The target is a lytic transglycosylase domain-containing protein from Enterobacterales.

Target sequence: MGAWLRIHDVRHILILLTLLCGLPFSAQAHCFDYAAQRFGVDADILRAIARVESNFNHKAMNINNNKSYDIGMMQINSIHKSALEKAGVKMEDLMEPCTNVIVGAWILKGSIDRAGGDTWKGVGYYHSATPKFYEKYIGKVKKALASHQKSPVKGH

Starting minibinder sequence: MSREQVKRALAAAEEIIRTMPLSEAQIDQLEEKLDELEADLADDPDSPEARAIRRAKRRLERIRRELQQ

Modelled complex:
């Protein structure tokens, strides 16, 4: 059951990415809501992660000191390159905002699953498996989430 | 940063430059990172790593010129 859902989910990601490629940038709020619903994660948490990781800069790049790099709004790490290539997603596709958010939600869901369904531990695992680092990260994301709820971005 | 960390960061930068379509803003980000790595090598400006950083900067300048055409 689980393996079939994961394989089927990968095919659905590819189909959905094709459908979303024609959407204007003003649909980014839709991409967070869509990705959250598709993977069963909280959309406001995804937005908070994007705030912490890149301040919503879909062109952000970060070079790490371990030969890896992070790309786009959700700072998708190149350690995922092999799994993404099997799903037909290249690292350069992650410059596109909606693609990046969908992949980020997929990774967050996997992190929550590794945390036994604990959402906030899963958010920590999005950043690091090391307790000192993931606890600090959880604090940053909670702070960003609280700021969003007090002064939400005006979409107009 | 250690010399080995500089080498690994440079390898990541070189892969991005080789494989990705870059905007001018992304070229700026990469140049800033390369400047940081070069500063960590200030005591050995003729090292292979320092020379590789200068080559990477020259490639970014060529890409920037191509974007402006």

All structures and binding effects described here are predicted by computer, and none has been measured.

## Design 1: Arg8Asn

Q: Arg8, in the binder's first helix, lies against the target's loop residues Asn65, Asn66 and Lys67. Is the Arg8Asn variant predicted to be a poorer binder than the starting design?

A: No, it is predicted to be a better one, and the substitution is kept. Asn8 touches the same residues and adds a hydrogen bond to the backbone of target Asn65. That bond probably outweighs the losses elsewhere: binder Ala11 leaves target Lys67, and binder Glu15 loses its hydrogen bond to target Tyr69.

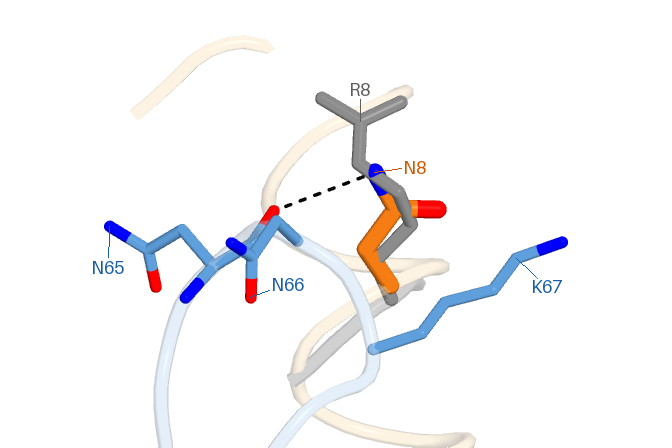
Arg8Asn, with the old side chain in gray, the new one in orange, and target Asn65, Asn66 and Lys67 in blue. These views use one predicted model apiece and draw its polar contacts as dashes; the text counts only contacts that most of the models share.

## Design 2: Met20Arg

Q: Met20, in the loop between the binder's helices, nestles against target Tyr69, Ile71, Met91 and Glu92. Would trading the best design so far for the Met20Arg variant improve predicted binding?

A: No, it would be a large setback. The variant cannot be placed reliably on the target. Despite Glu92, this patch is mostly hydrophobic and probably accommodates a charged side chain poorly.

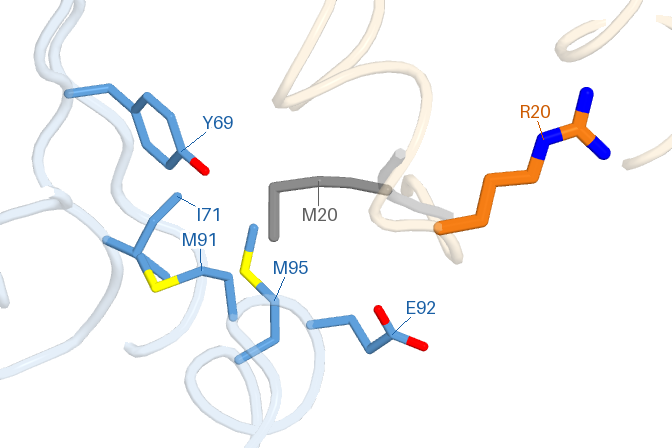
Met20Arg beside target Tyr69, Ile71, Met91, Glu92 and Met95.

## Design 3: Met1Val

Q: Met1, at the binder's N-terminus, only grazes target Asn65. Does predicted binding survive Met1Val intact?

A: Yes, it is about the same, and the substitution is not carried forward. Val1 makes no lasting contact with the target, which suggests that the original touch matters little.

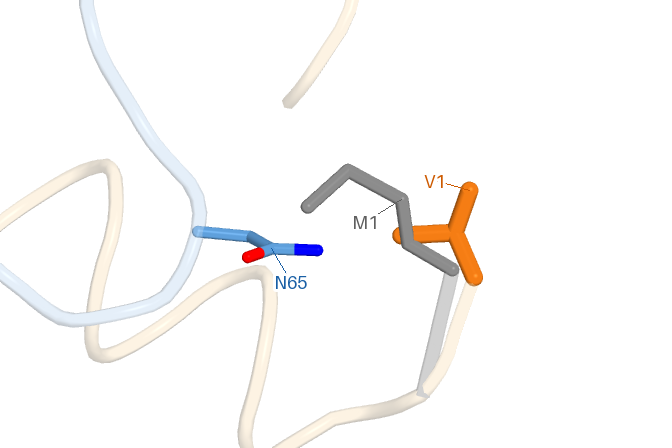
Met1Val with target Asn65.

## Design 4: Thr19Asn

Q: Thr19, at the end of the binder's first helix, brushes target Glu92. Is Thr19Asn expected to reinforce the interaction?

A: No, it is expected to undermine it badly, so Thr19 stays. No dependable bound arrangement emerges. The faint original contact does not explain so large a loss, though threonine may help shape the end of the helix.

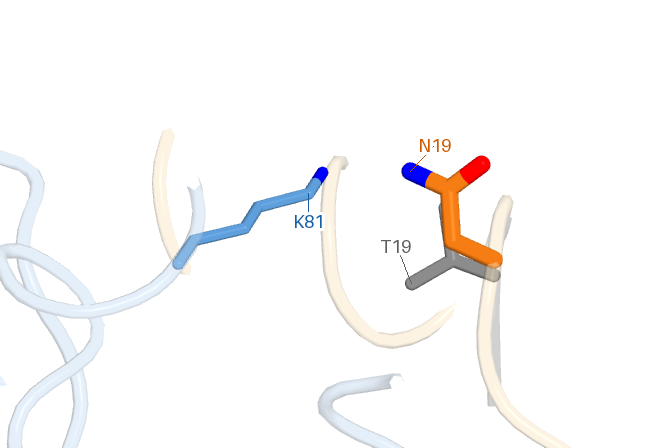
Thr19Asn with target Lys81.

## Design 5: Met20Phe

Q: Binder Met20 reaches from the loop to target Tyr69, Ile71, Met91 and Glu92. Is the Met20Phe variant predicted to bind more poorly than the best design so far?

A: No, it is predicted to bind far better, and it becomes the best design so far. Phe20 keeps those neighbors and also reaches target Met95. A broad, rigid aromatic ring probably fills this largely hydrophobic patch more completely than flexible methionine.

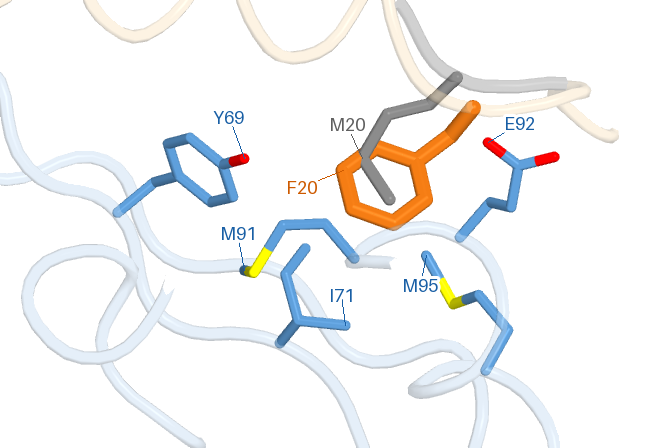
Met20Phe beside target Tyr69, Ile71, Met91, Glu92 and Met95.

## Design 6: Gln5Leu

Q: Gln5, early in the binder's first helix, rests on target Asn65. Would switching to the Gln5Leu variant improve modelled binding?

A: No, it would be a major setback. Leu5 still touches Asn65, while binder Ile16 shifts from target Ile63 to Met61, which binder Leu22 also settles against. Leucine may suit the polar loop less well, or it may disturb the binder's seating.

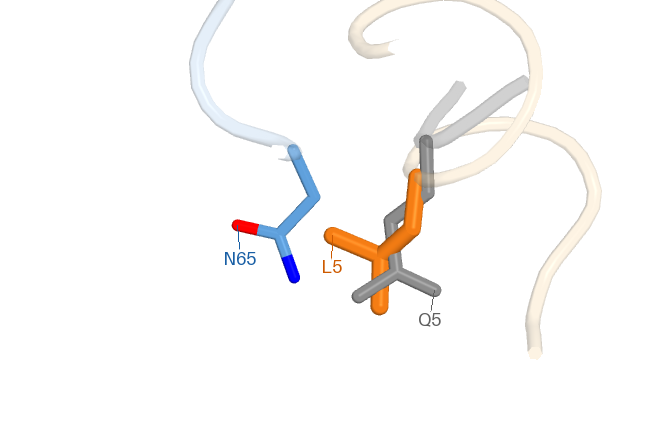
Gln5Leu with target Asn65.

## Design 7: Gln26Val

Q: Gln26, in the binder's second helix, hydrogen-bonds to the backbone of target Lys59 and leans on target Met61. Does computed binding come through Gln26Val intact?

A: No, it weakens sharply, and the binder's position becomes uncertain. Valine's short, nonpolar side chain cannot make that hydrogen bond, a likely cause of the loss.

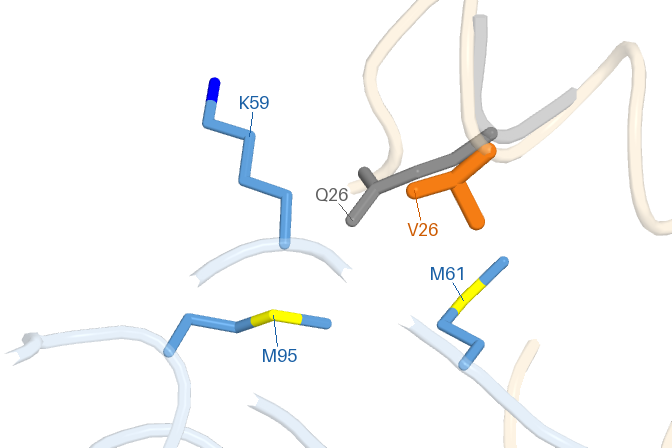
Gln26Val laid onto the earlier design's pose, with target Lys59, Met61 and Met95.

## Design 8: Leu22Phe

Q: Leu22, in the binder's loop, has only glancing contact with target Met61. Is the modelled interaction likely to be reinforced by Leu22Phe?

A: No, it is likely to be severely undermined. The prediction settles on no trustworthy complex. Perhaps the bulkier ring distorts the binder loop that presents Phe20.

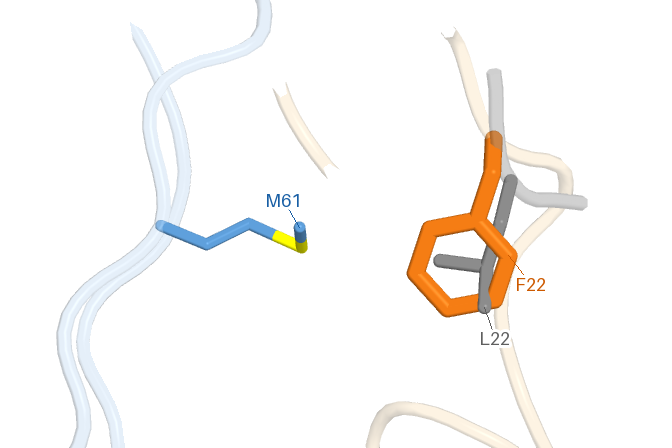
Leu22Phe with target Met61.

## Design 9: Leu22Glu

Q: Binder Leu22 skims target Met61 from the loop. Is the Leu22Glu variant predicted to be a poorer binder than the best design so far?

A: Yes, a far poorer one. Glu22 finds no stable partner on the target, and binder Asn8 loses its packing against target Asn65. Since both a ring and a charge fare badly here, leucine's shape and hydrophobicity may support the binder's own loop.

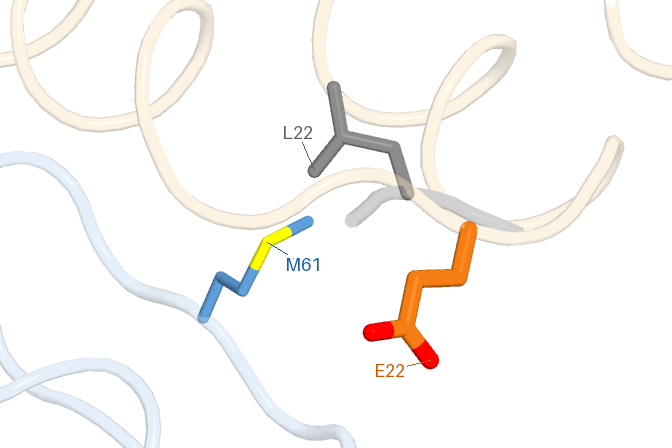
Leu22Glu with target Met61.

## Design 10: Ile16Met

Q: Ile16, in the binder's first helix, sits against the target's strand residues Ile63 and Tyr69. Would adopting Ile16Met improve predicted binding?

A: No, it would be a setback. Met16 keeps Tyr69 but trades Ile63 for target Met61. Binder Ala13 now meets Ile63, and binder Phe20 and Leu22 meet Met61. These added contacts apparently do not make up for the fit of branched isoleucine.

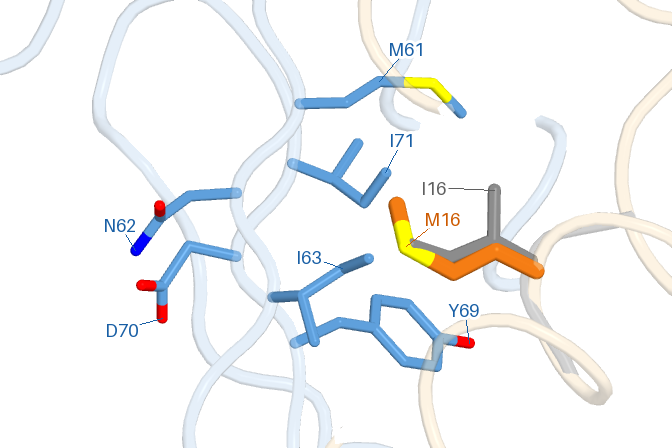
Ile16Met with target Met61, Asn62, Ile63, Tyr69, Asp70 and Ile71.

## Design 11: Gln26Leu

Q: From the second helix, binder Gln26 touches target Met61 and hydrogen-bonds to the backbone of target Lys59. Does predicted binding survive Gln26Leu intact?

A: No, it weakens greatly, leaving no reliable placement on the target. Leucine is longer than valine and better suited to a helix, so their shared result points to the missing amide and its hydrogen bond.

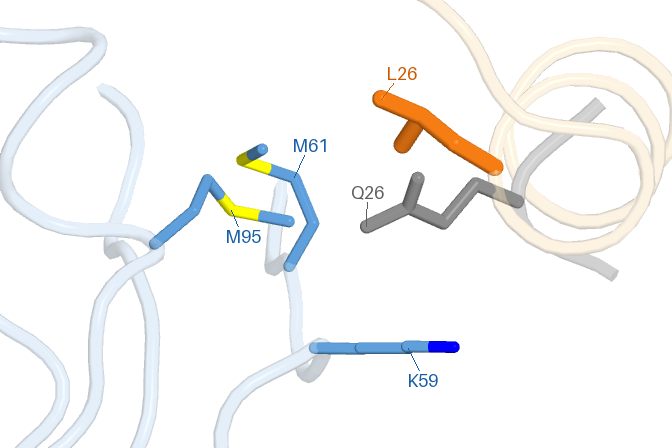
Gln26Leu with target Lys59, Met61 and Met95.

## Design 12: Ser23Asn

Q: Ser23, in the binder's loop just before the second helix, lightly touches target Lys59. Is Ser23Asn expected to reinforce the interaction?

A: Yes, the predicted interaction strengthens, and the substitution is carried forward. Asn23 touches Lys59 just as lightly, so the contacts do not explain the gain. Asparagine may favor a useful local backbone shape.

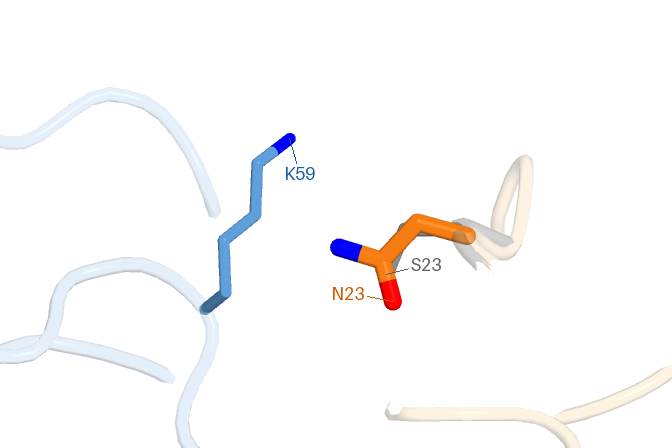
Ser23Asn with target Lys59.

## Design 13: Leu30Phe

Q: Leu30, in the binder's second helix, presses on target Met61. Is the Leu30Phe variant computed to be a poorer binder than the best design so far?

A: Yes, it is poorer. Phe30 keeps Met61 and adds target Ile63. Binder Ala12 and Ala13 also gain Ile63, and binder Phe20 gains Met61, but binder Ile16 loses Ile63. The larger ring may displace a better packing arrangement.

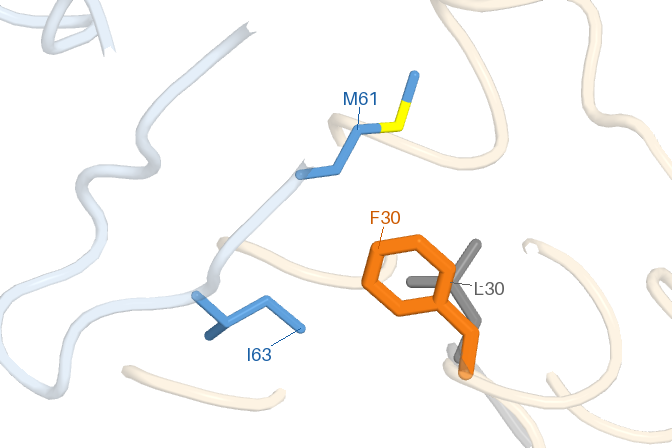
Leu30Phe with target Met61 and Ile63.

## Design 14: Ala12Leu

Q: Ala12, midway along the binder's first helix, lies against target Lys67. Would replacing the best design so far with the Ala12Leu variant improve predicted binding?

A: No, it would be a large step back, with no convincing bound structure. The helix probably passes too close to the target here to leave room for leucine.

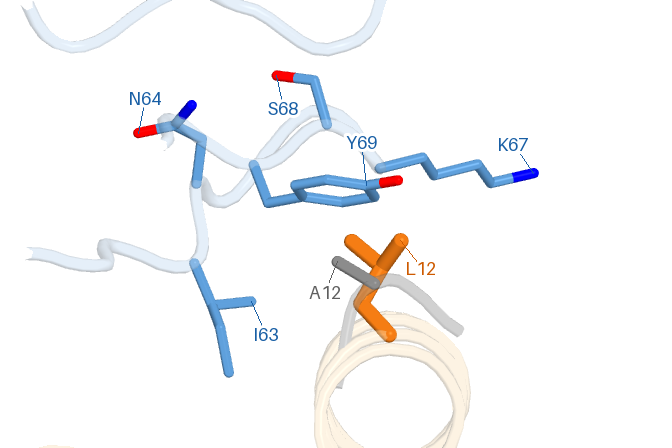
Ala12Leu with target Ile63, Asn64, Lys67, Ser68 and Tyr69.

## Design 15: Pro21Glu

Q: Pro21, in the binder's loop, has no persistent target contact in the best design so far. Does modelled binding survive Pro21Glu intact?

A: Yes, and it improves, so the substitution is kept. Glu21 has no persistent contact either, leaving the gain unexplained by the interface. Removing proline's backbone constraint may let the loop settle more favorably.

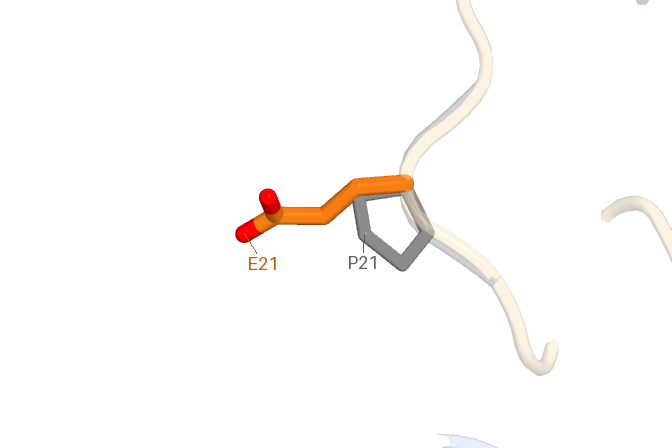
Pro21Glu, with no target residue close enough to be drawn.

## Design 16: Thr19Ser

Q: Thr19, closing the binder's first helix, now rests against target Glu92. Is the predicted interaction likely to be reinforced by Thr19Ser?

A: No, it is likely to be greatly undermined. Ser19 scarcely reaches Glu92. Serine keeps the hydroxyl but, like asparagine, lacks threonine's methyl branch, which may support both this contact and the local fold.

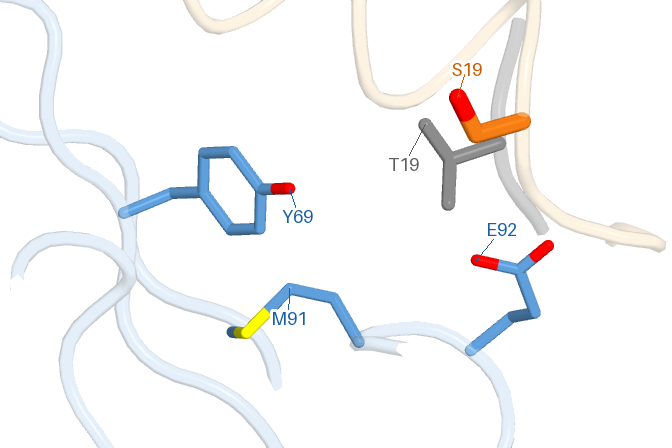
Thr19Ser with target Tyr69, Met91 and Glu92.

## Design 17: Ala12Val

Q: Binder Ala12 meets target Lys67 from the first helix. Is the Ala12Val variant predicted to bind more poorly than the best design so far?

A: Yes, far more poorly. Val12 touches target Ile63, Lys67, Ser68 and Tyr69, and binder Gln29 gains packing against target Met61. However, binder Gln5 and Asn8 lose their packing against target Asn65, and Asn8 also leaves target Asn66. The extra bulk probably pries the helix away from the target loop.

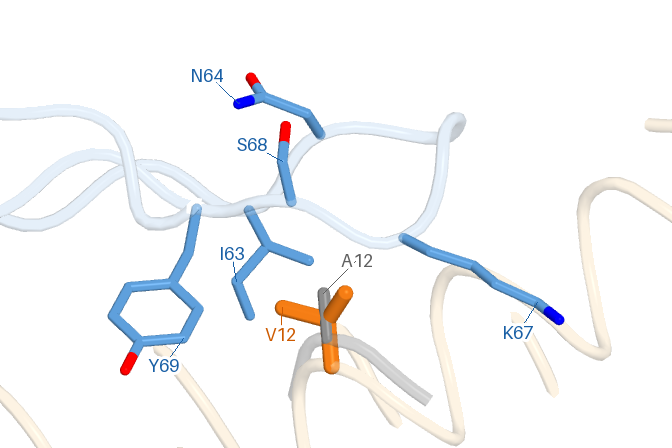
Ala12Val with target Ile63, Asn64, Lys67, Ser68 and Tyr69.

## What the target wants

The best design overall carries Arg8Asn, Met20Phe, Pro21Glu and Ser23Asn. It is predicted to bind far better than the starting design, and its interface is modelled with confidence.

Final sequence: MSREQVKNALAAAEEIIRTFELNEAQIDQLEEKLDELEADLADDPDSPEARAIRRAKRRLERIRRELQQ

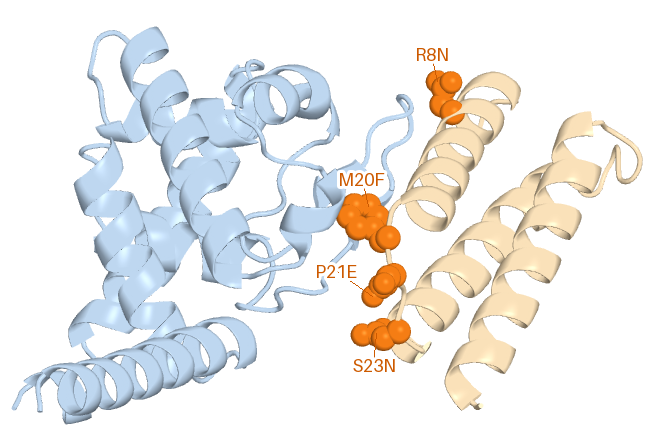
The final complex, with the target in pale blue, the binder in pale orange, and the side chains that differ from the start as orange spheres.

The predictions favor an aromatic anchor, binder Phe20, on the patch formed by target Tyr69, Ile71, Met91, Glu92 and Met95. Nearby they favor medium-sized aliphatic side chains: binder Ile16 on target Ile63 and Tyr69, and binder Leu30 on target Met61.

At the target's loops they favor amides, with binder Gln5 against target Asn65, and binder Asn8 and Gln26 hydrogen-bonded to the target backbone at Asn65 and Lys59, respectively. Binder Glu15 forms a salt bridge with target Lys81, binder Gln29 bonds to the backbone of target Met61, and binder Lys33 rests on target Ile63, though no substitution tests these positions.

In and beside the binder's loop, the predictions favor Thr19, Glu21, Leu22 and Asn23, even where direct contact is sparse. They disfavor added bulk at binder position 12, arginine at 20, methionine at 16, phenylalanine at 30, and aliphatic replacements for Gln5 or Gln26. Extra contacts appear to be no bargain when they cost the binder its existing fit.